Interviewer: The target is a bacterial DUF4326 domain-containing protein: MPEVFNLYHGDYPEAAVYIGRGSKYGNPFKVGVDGTRTQVIKLFCDQVLPKLDLRPLIGCDLLCFCHPKPCHGDPILKEVKRRHG

The starting nanobody, numbered sequentially along its chain, is: QVQLVESGGGLVQPGGRLRLSCAASGFTDAPEWMQWYRQSPGTERELVAAINKSGDETDYGDSVKGRFTISRDNAKTTVYLEMNSLKPEDTATYYCSAIFDVRVYWGRGTQVTVSS

Here is the predicted structure of the unmutated complex.
Amino acid sequence: MPEVFNLYHGDYPEAAVYIGRGSKYGNPFKVGVDGTRTQVIKLFCDQVLPKLDLRPLIGCDLLCFCHPKPCHGDPILKEVKRRHG
Amino acid sequence: QVQLVESGGGLVQPGGRLRLSCAASGFTDAPEWMQWYRQSPGTERELVAAINKSGDETDYGDSVKGRFTISRDNAKTTVYLEMNSLKPEDTATYYCSAIFDVRVYWGRGTQVTVSS
């Protein structure tokens, strides 16, 4: 099953896809500026995620700097499975 | 063709200084992130420092905070690592890395050896 890997360790799968800031899959809402971690993930899920084309992510592990806390990567994986699974 | 070429490694005494450089070529724009990782034999590769495209967001491994400084020059597509107060535990192969358009790219590494 696809997983979210963090970039603090260099032993993630070679084919994993970066989903963090600066990419088209990034969460534009910032913890401490736009809300708490839970709030910014909810904002992403409500306002960004529905608009994303997730077909390129089918079957892919994901990468970000979300260590070790919950991040938008988990909702992305769930939505890929819901739309395409 | 994307290439990342590290330079500036070498042998240095404890307490010494080194400056690593990584020249990147083949990118059509400045990478979203550039990073340094390091690895000693028998260990996992670990993040040393990362810097975003604008330079306003940086991150450092706990063991190097306050001693190492990452910077970048987007006009040259080059990332630097200033290493101060070097310790024997900093001995490793140092790898340059870049994140561009959802993909991660790696250099070949440069050796840093800190030995009394």
């Amino acid at each position: 099953m696809p997983e979210v890997f963090n970039l603090y360790h260099g032993d993630y799968p070679e084919a994993a896809v970066y989903i963090g800031r600066g990419s088209k899959y990034g969460n534009p809402f910032k913890v401490g500026v736009d809300g708490t971690r839970t709030q910014v993930i909810k904002l992403f899920c409500d306002q960004v995620l529905p608009k994303l084309d997730l077909r390129p992510l089918i079957g892919c592990d994901l990468l970000c700097f979300c260590h070790p806390k919950p991040c938008h990567g988990d909702p992305i994986l769930k939505e890929v499975k819901r739309r395409h699974g | 063709q994307v290439q990342l070429v590290e330079s500036g490694g070498g042998l240095v005494q404890p307490g010494g200084r080194l400056r690593l450089s990584c020249a990147a070529s083949g990118f059509t724009d400045a990478p979203e992130w550039m990073q340094w990782y390091r690895q000693s034999p028998g260990t996992e590769r670990e993040l040393v420092a990362a810097i975003n495209k604008s330079g306003d967001e940086t991150d450092y491994g706990d063991s190097v905070k306050g001693r190492f400084t990452i910077s970048r020059d987007n006009a040259k597509t080059t990332v630097y690592l200033e290493m101060n107060s070097l310790k024997p535990e900093d001995t490793a192969t140092y790898y340059c890395s870049a994140i561009f358009d959802v993909r991660v790219y790696w250099g070949r590494g440069t050796q840093v050896t800190v030995s009394s």

Designer: All structures and binding effects here are computed predictions, not laboratory measurements.

Interviewer: Say we engineer E57R into the binder's CDR2. The starting design has no reliable pose, so E57's contacts are unknown. Gain, loss, or no real change?

Designer: A predicted gain, making this the working design. R57 only grazes the target's Y8 and F65, so its contacts explain little.

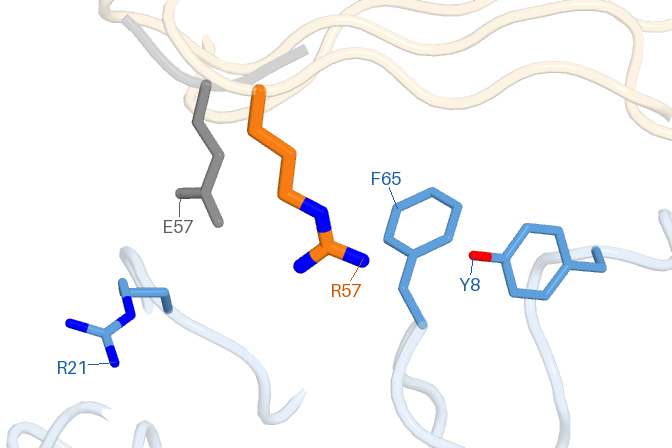
E57R near target Y8, R21 and F65, with the old side chain gray, the new one orange and target residues blue. Throughout, dashed lines are the polar contacts of just the one model drawn; the description keeps to bonds found in a majority of the models.

Interviewer: In CDR1, W33 hydrogen-bonds to target Y18 and rests against F65. Is W33Y an improvement?

Designer: No, it is predicted to be roughly equal, so W33 stays. Tyrosine loses the hydrogen bond but still meets F65, suggesting that aromatic packing matters more.

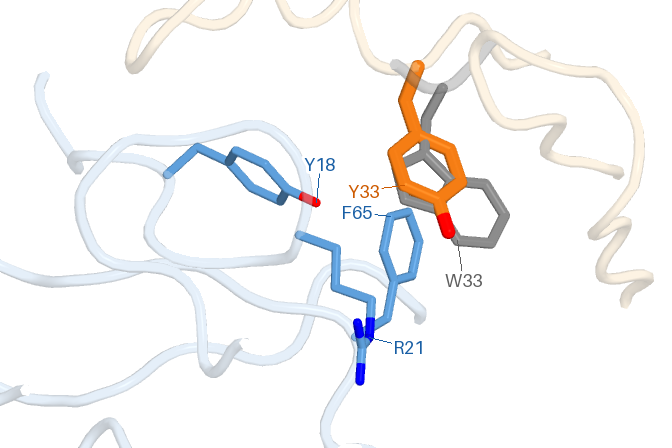
W33Y with target Y18, R21 and F65.

Interviewer: V104 in CDR3 sits against target Y12. What's the binding outcome of V104F?

Designer: A large predicted reduction, with no dependable pose. The ring may be too bulky for the space valine fills.

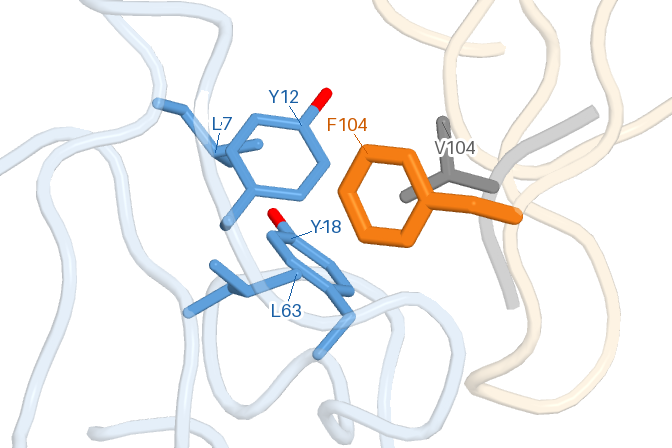
V104F with target L7, Y12, Y18 and L63.

Interviewer: D101 in CDR3 brushes target Y18, G22, S23 and K24. Does D101Q impair binding?

Designer: Yes, predicted binding is impaired, and the pose becomes uncertain. Aspartate's negative charge may suit the nearby K24, an attraction neutral glutamine would lose.

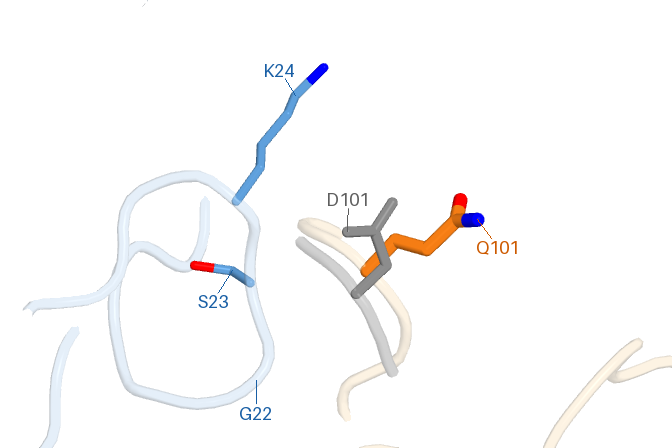
D101Q with target G22, S23 and K24.

Interviewer: D59 in CDR2 packs and hydrogen-bonds with target Y8, while I99 in CDR3 contacts L7, Y18 and F65. Could D59I and I99Y together weaken the interaction?

Designer: Yes, the pair is predicted to weaken it greatly, leaving no trustworthy pose. Neither is kept, though this trial alone cannot assign blame.

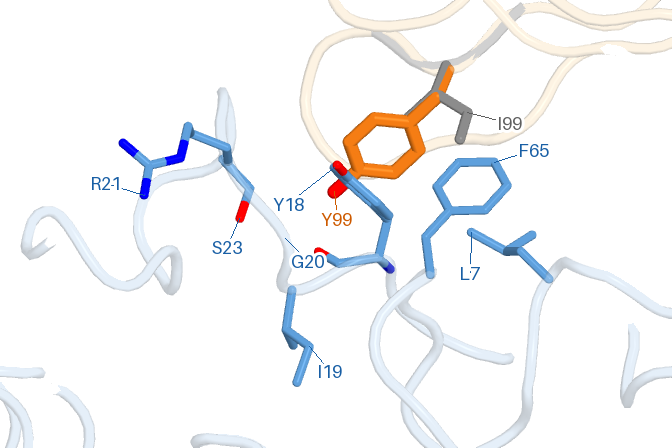
I99Y, laid onto the earlier design's pose, with target L7, Y18, R21 and F65 among the residues drawn.

Interviewer: Where does D59I alone, replacing that aspartate beside target Y8, land relative to the working design?

Designer: Above it in the predictions, so it is carried forward. I59 packs against both Y8 and F65, and that nonpolar contact apparently outweighs the lost hydrogen bond. This implicates I99Y in the previous trial, perhaps through crowding.

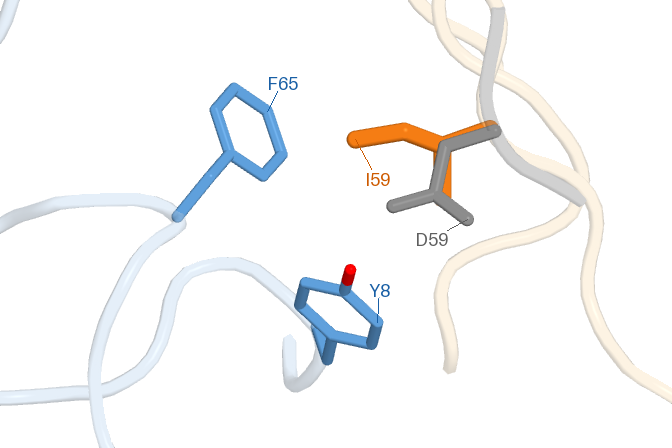
D59I with target Y8 and F65.

Interviewer: Say we put in D101L, where aspartate still skims target Y18 and G22 to K24. Gain, loss, or no real change?

Designer: A predicted loss. Leucine makes no lasting contact. Binder W33 gains packing with target Y18, but E32 loses it with R21, and I99 with F65. Both replacements tried are larger and uncharged, so size or charge could matter.

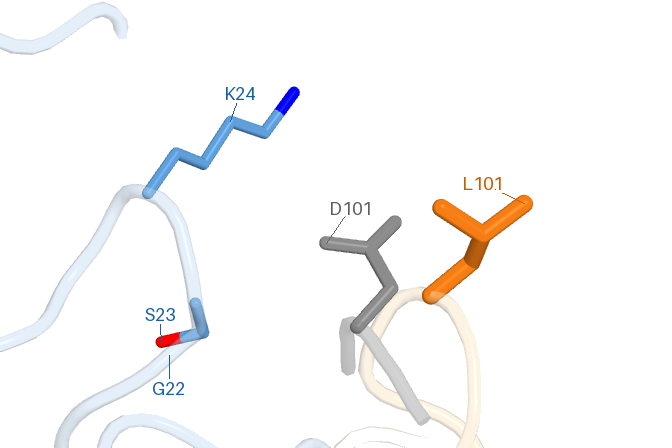
D101L with target G22, S23 and K24.

Interviewer: A50 in CDR2 lies against target F65. Does A50V improve on the working design?

Designer: No, it is a predicted step backward. Valine still meets F65, but binder E32 loses its packing with target R21, and R45 its backbone hydrogen bonds to G10 and D11. The extra bulk may shift the binder.

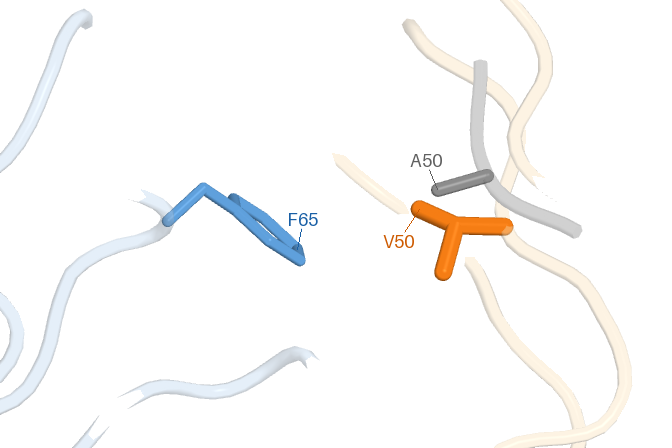
A50V with target F65.

Interviewer: Q35 in CDR1 makes only glancing contact with target F65. What comes of Q35D?

Designer: A large reduction in predicted binding, with no settled pose. A charge beside that nonpolar ring may be costly to shield from water.

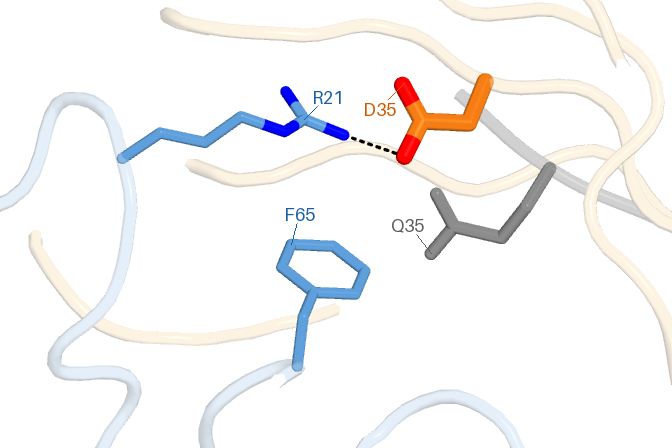
Q35D with target R21 and F65.

Interviewer: V102 in CDR3 packs against target V17 and Y25, and forms a backbone-to-backbone hydrogen bond with Y18. Does V102N impair binding?

Designer: Yes, according to the predictions. Asparagine keeps those contacts and adds a hydrogen bond to Y18's backbone. Binder W33 and L47 gain packing with target Y18 and F65 respectively, while E32 loses it with R21. Despite the added contacts, a polar amide probably suits V17 and Y25 poorly.

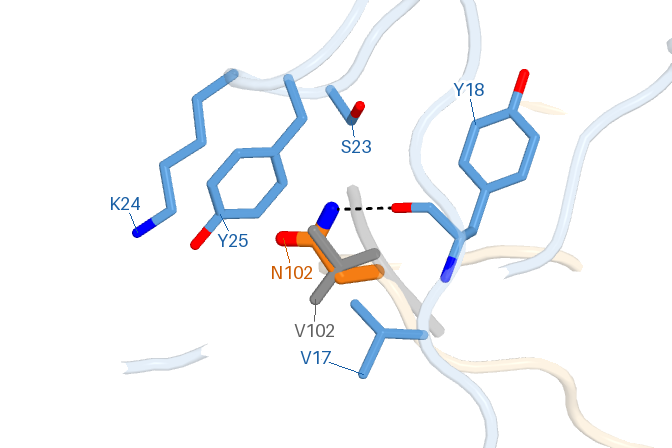
V102N with target V17, Y18, S23, K24 and Y25.

Interviewer: Could V102W, replacing the same valine against target V17 and Y25, weaken the interaction?

Designer: Yes, the predicted drop is large. The backbone bond to Y18 survives, but the packing disappears, as does binder R45's backbone bond to target D11. Tryptophan is presumably too big to fit.

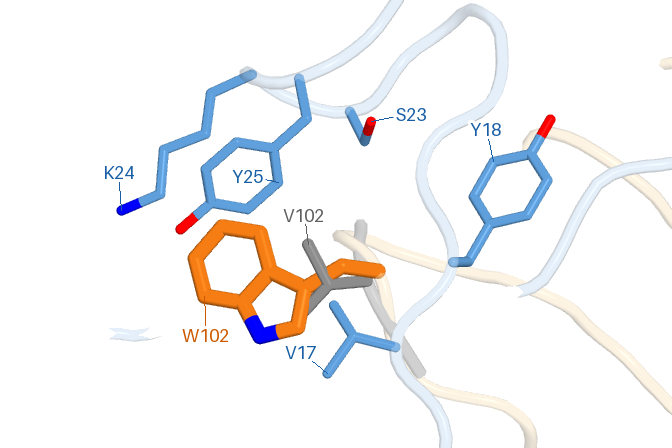
V102W with target V17, Y18, S23, K24 and Y25.

Interviewer: With I59 in place, W33 still bonds to target Y18 and leans on F65. Where does W33Y land now?

Designer: On par in the predictions, so it isn't adopted. Tyrosine again keeps only the F65 contact, while binder W106 gains packing against target G10.

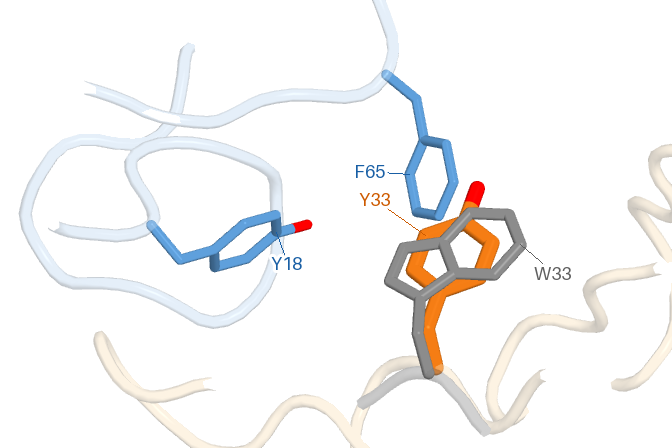
W33Y with target Y18 and F65.

Interviewer: Say we combine N52S in CDR2 with R103I in CDR3. N52 has no consistent target contact, and R103 just grazes target Y18. Gain, loss, or no real change?

Designer: A predicted gain, and both swaps join the working design. S52 brushes target R21, and I103 hardly reaches Y18. Elsewhere, binder E32 and D56 form salt bridges with R21, and W106 packs against G10. The benefit may therefore be indirect, and neither swap can be credited alone.

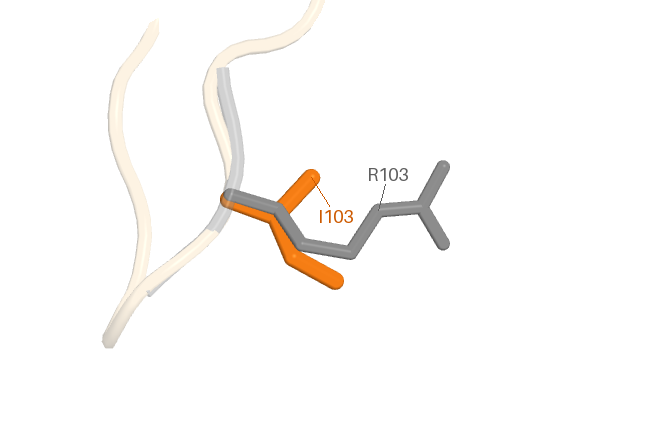
R103I, with no target residue close enough to be drawn.

Interviewer: In this working design, W33 retains its contacts with target Y18 and F65. Is W33Y an improvement here?

Designer: No, the prediction is again roughly equal, and W33 remains. Tyrosine holds F65 without the Y18 bond, and binder R57 no longer sits near the similarly charged target R21. Either aromatic seems adequate.

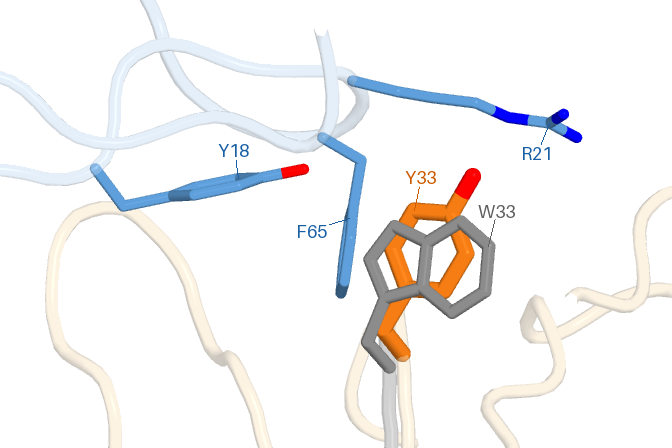
W33Y with target Y18, R21 and F65.

Interviewer: What's the outcome of V102T, where valine meets target V17 and Y25 and bonds to Y18's backbone?

Designer: A predicted reduction. Threonine preserves those contacts, but binder E32 loses its salt bridge with target R21, and W106 its packing with G10. Threonine has nearly valine's shape, so its hydroxyl is the likely problem. All three replacements suggest a site that prefers something compact and nonpolar.

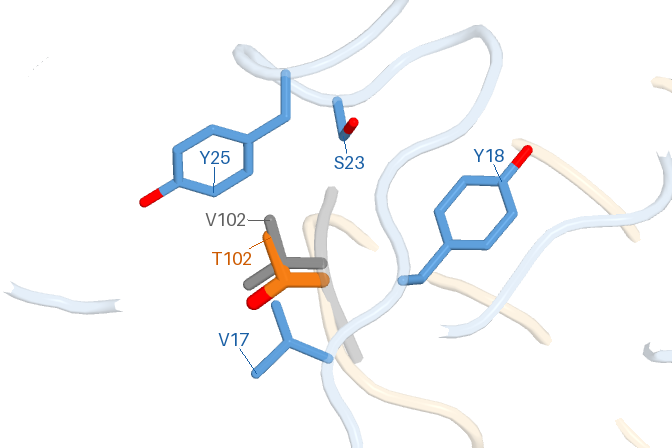
V102T with target V17, Y18, S23 and Y25.

Interviewer: T58 in CDR2 has no stable contact with the target. Does T58I impair binding?

Designer: No, predicted binding is about the same, and T58 stays. Isoleucine makes no lasting contact either, which may explain the tolerance. Elsewhere, binder R45 and L47 lose hydrogen bonds made through their backbones to target G10, D11 and Y8. R45 gains a different bond to G10's backbone, D101 bonds to K24's backbone, and I99 packs against L7.

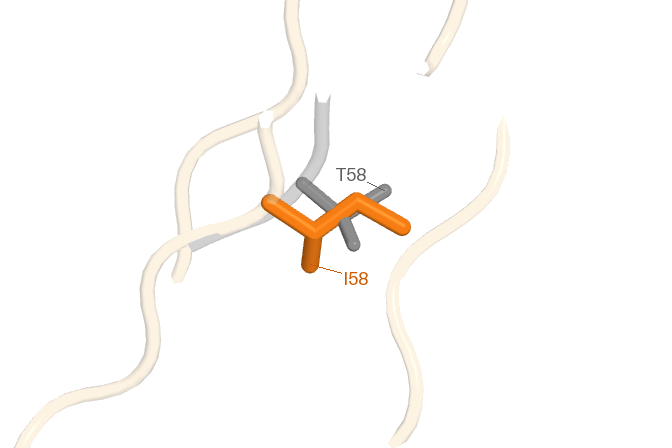
T58I, with no target residue close enough to be drawn.

Interviewer: Which design is best overall?

Designer: The one carrying N52S, E57R, D59I and R103I, predicted to be far better than the start and to have a well-defined interface. Its sequence is: QVQLVESGGGLVQPGGRLRLSCAASGFTDAPEWMQWYRQSPGTERELVAAISKSGDRTIYGDSVKGRFTISRDNAKTTVYLEMNSLKPEDTATYYCSAIFDVIVYWGRGTQVTVSS

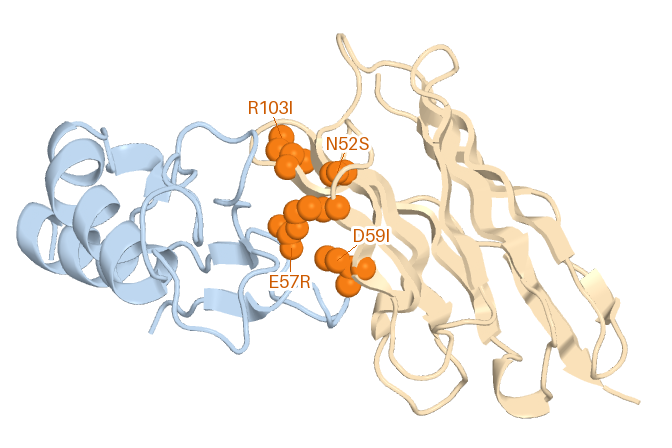
The final complex, with the target pale blue, the binder pale orange and side chains that differ from the start as orange spheres.

Interviewer: What does this target want from a binder?

Designer: The predictions favor nonpolar side chains fitted closely around the target's aromatics. Target F65 is surrounded by binder W33, A50, I59 and I99, with I59 also covering Y8 and I99 covering Y18. Position 33 accepts tryptophan or tyrosine, 50 prefers alanine to valine, and 59 prefers isoleucine to aspartate. Compact valines suit binder position 102, against target V17 and Y25, and 104, against Y12.

Polar contacts accompany that packing, though the residues making most of them are never swapped. Acidic binder E32 and D56 pair with target R21. In the framework, Y37, R45 and L47 hydrogen-bond along the target loop from L7 to D11, and W106 packs and bonds with Y12.

The predictions also favor keeping the binder's D101 and Q35, light as their contacts are. They disfavor large aromatics at 102, 104 and probably 99, polar side chains at 102, and aspartate at 35.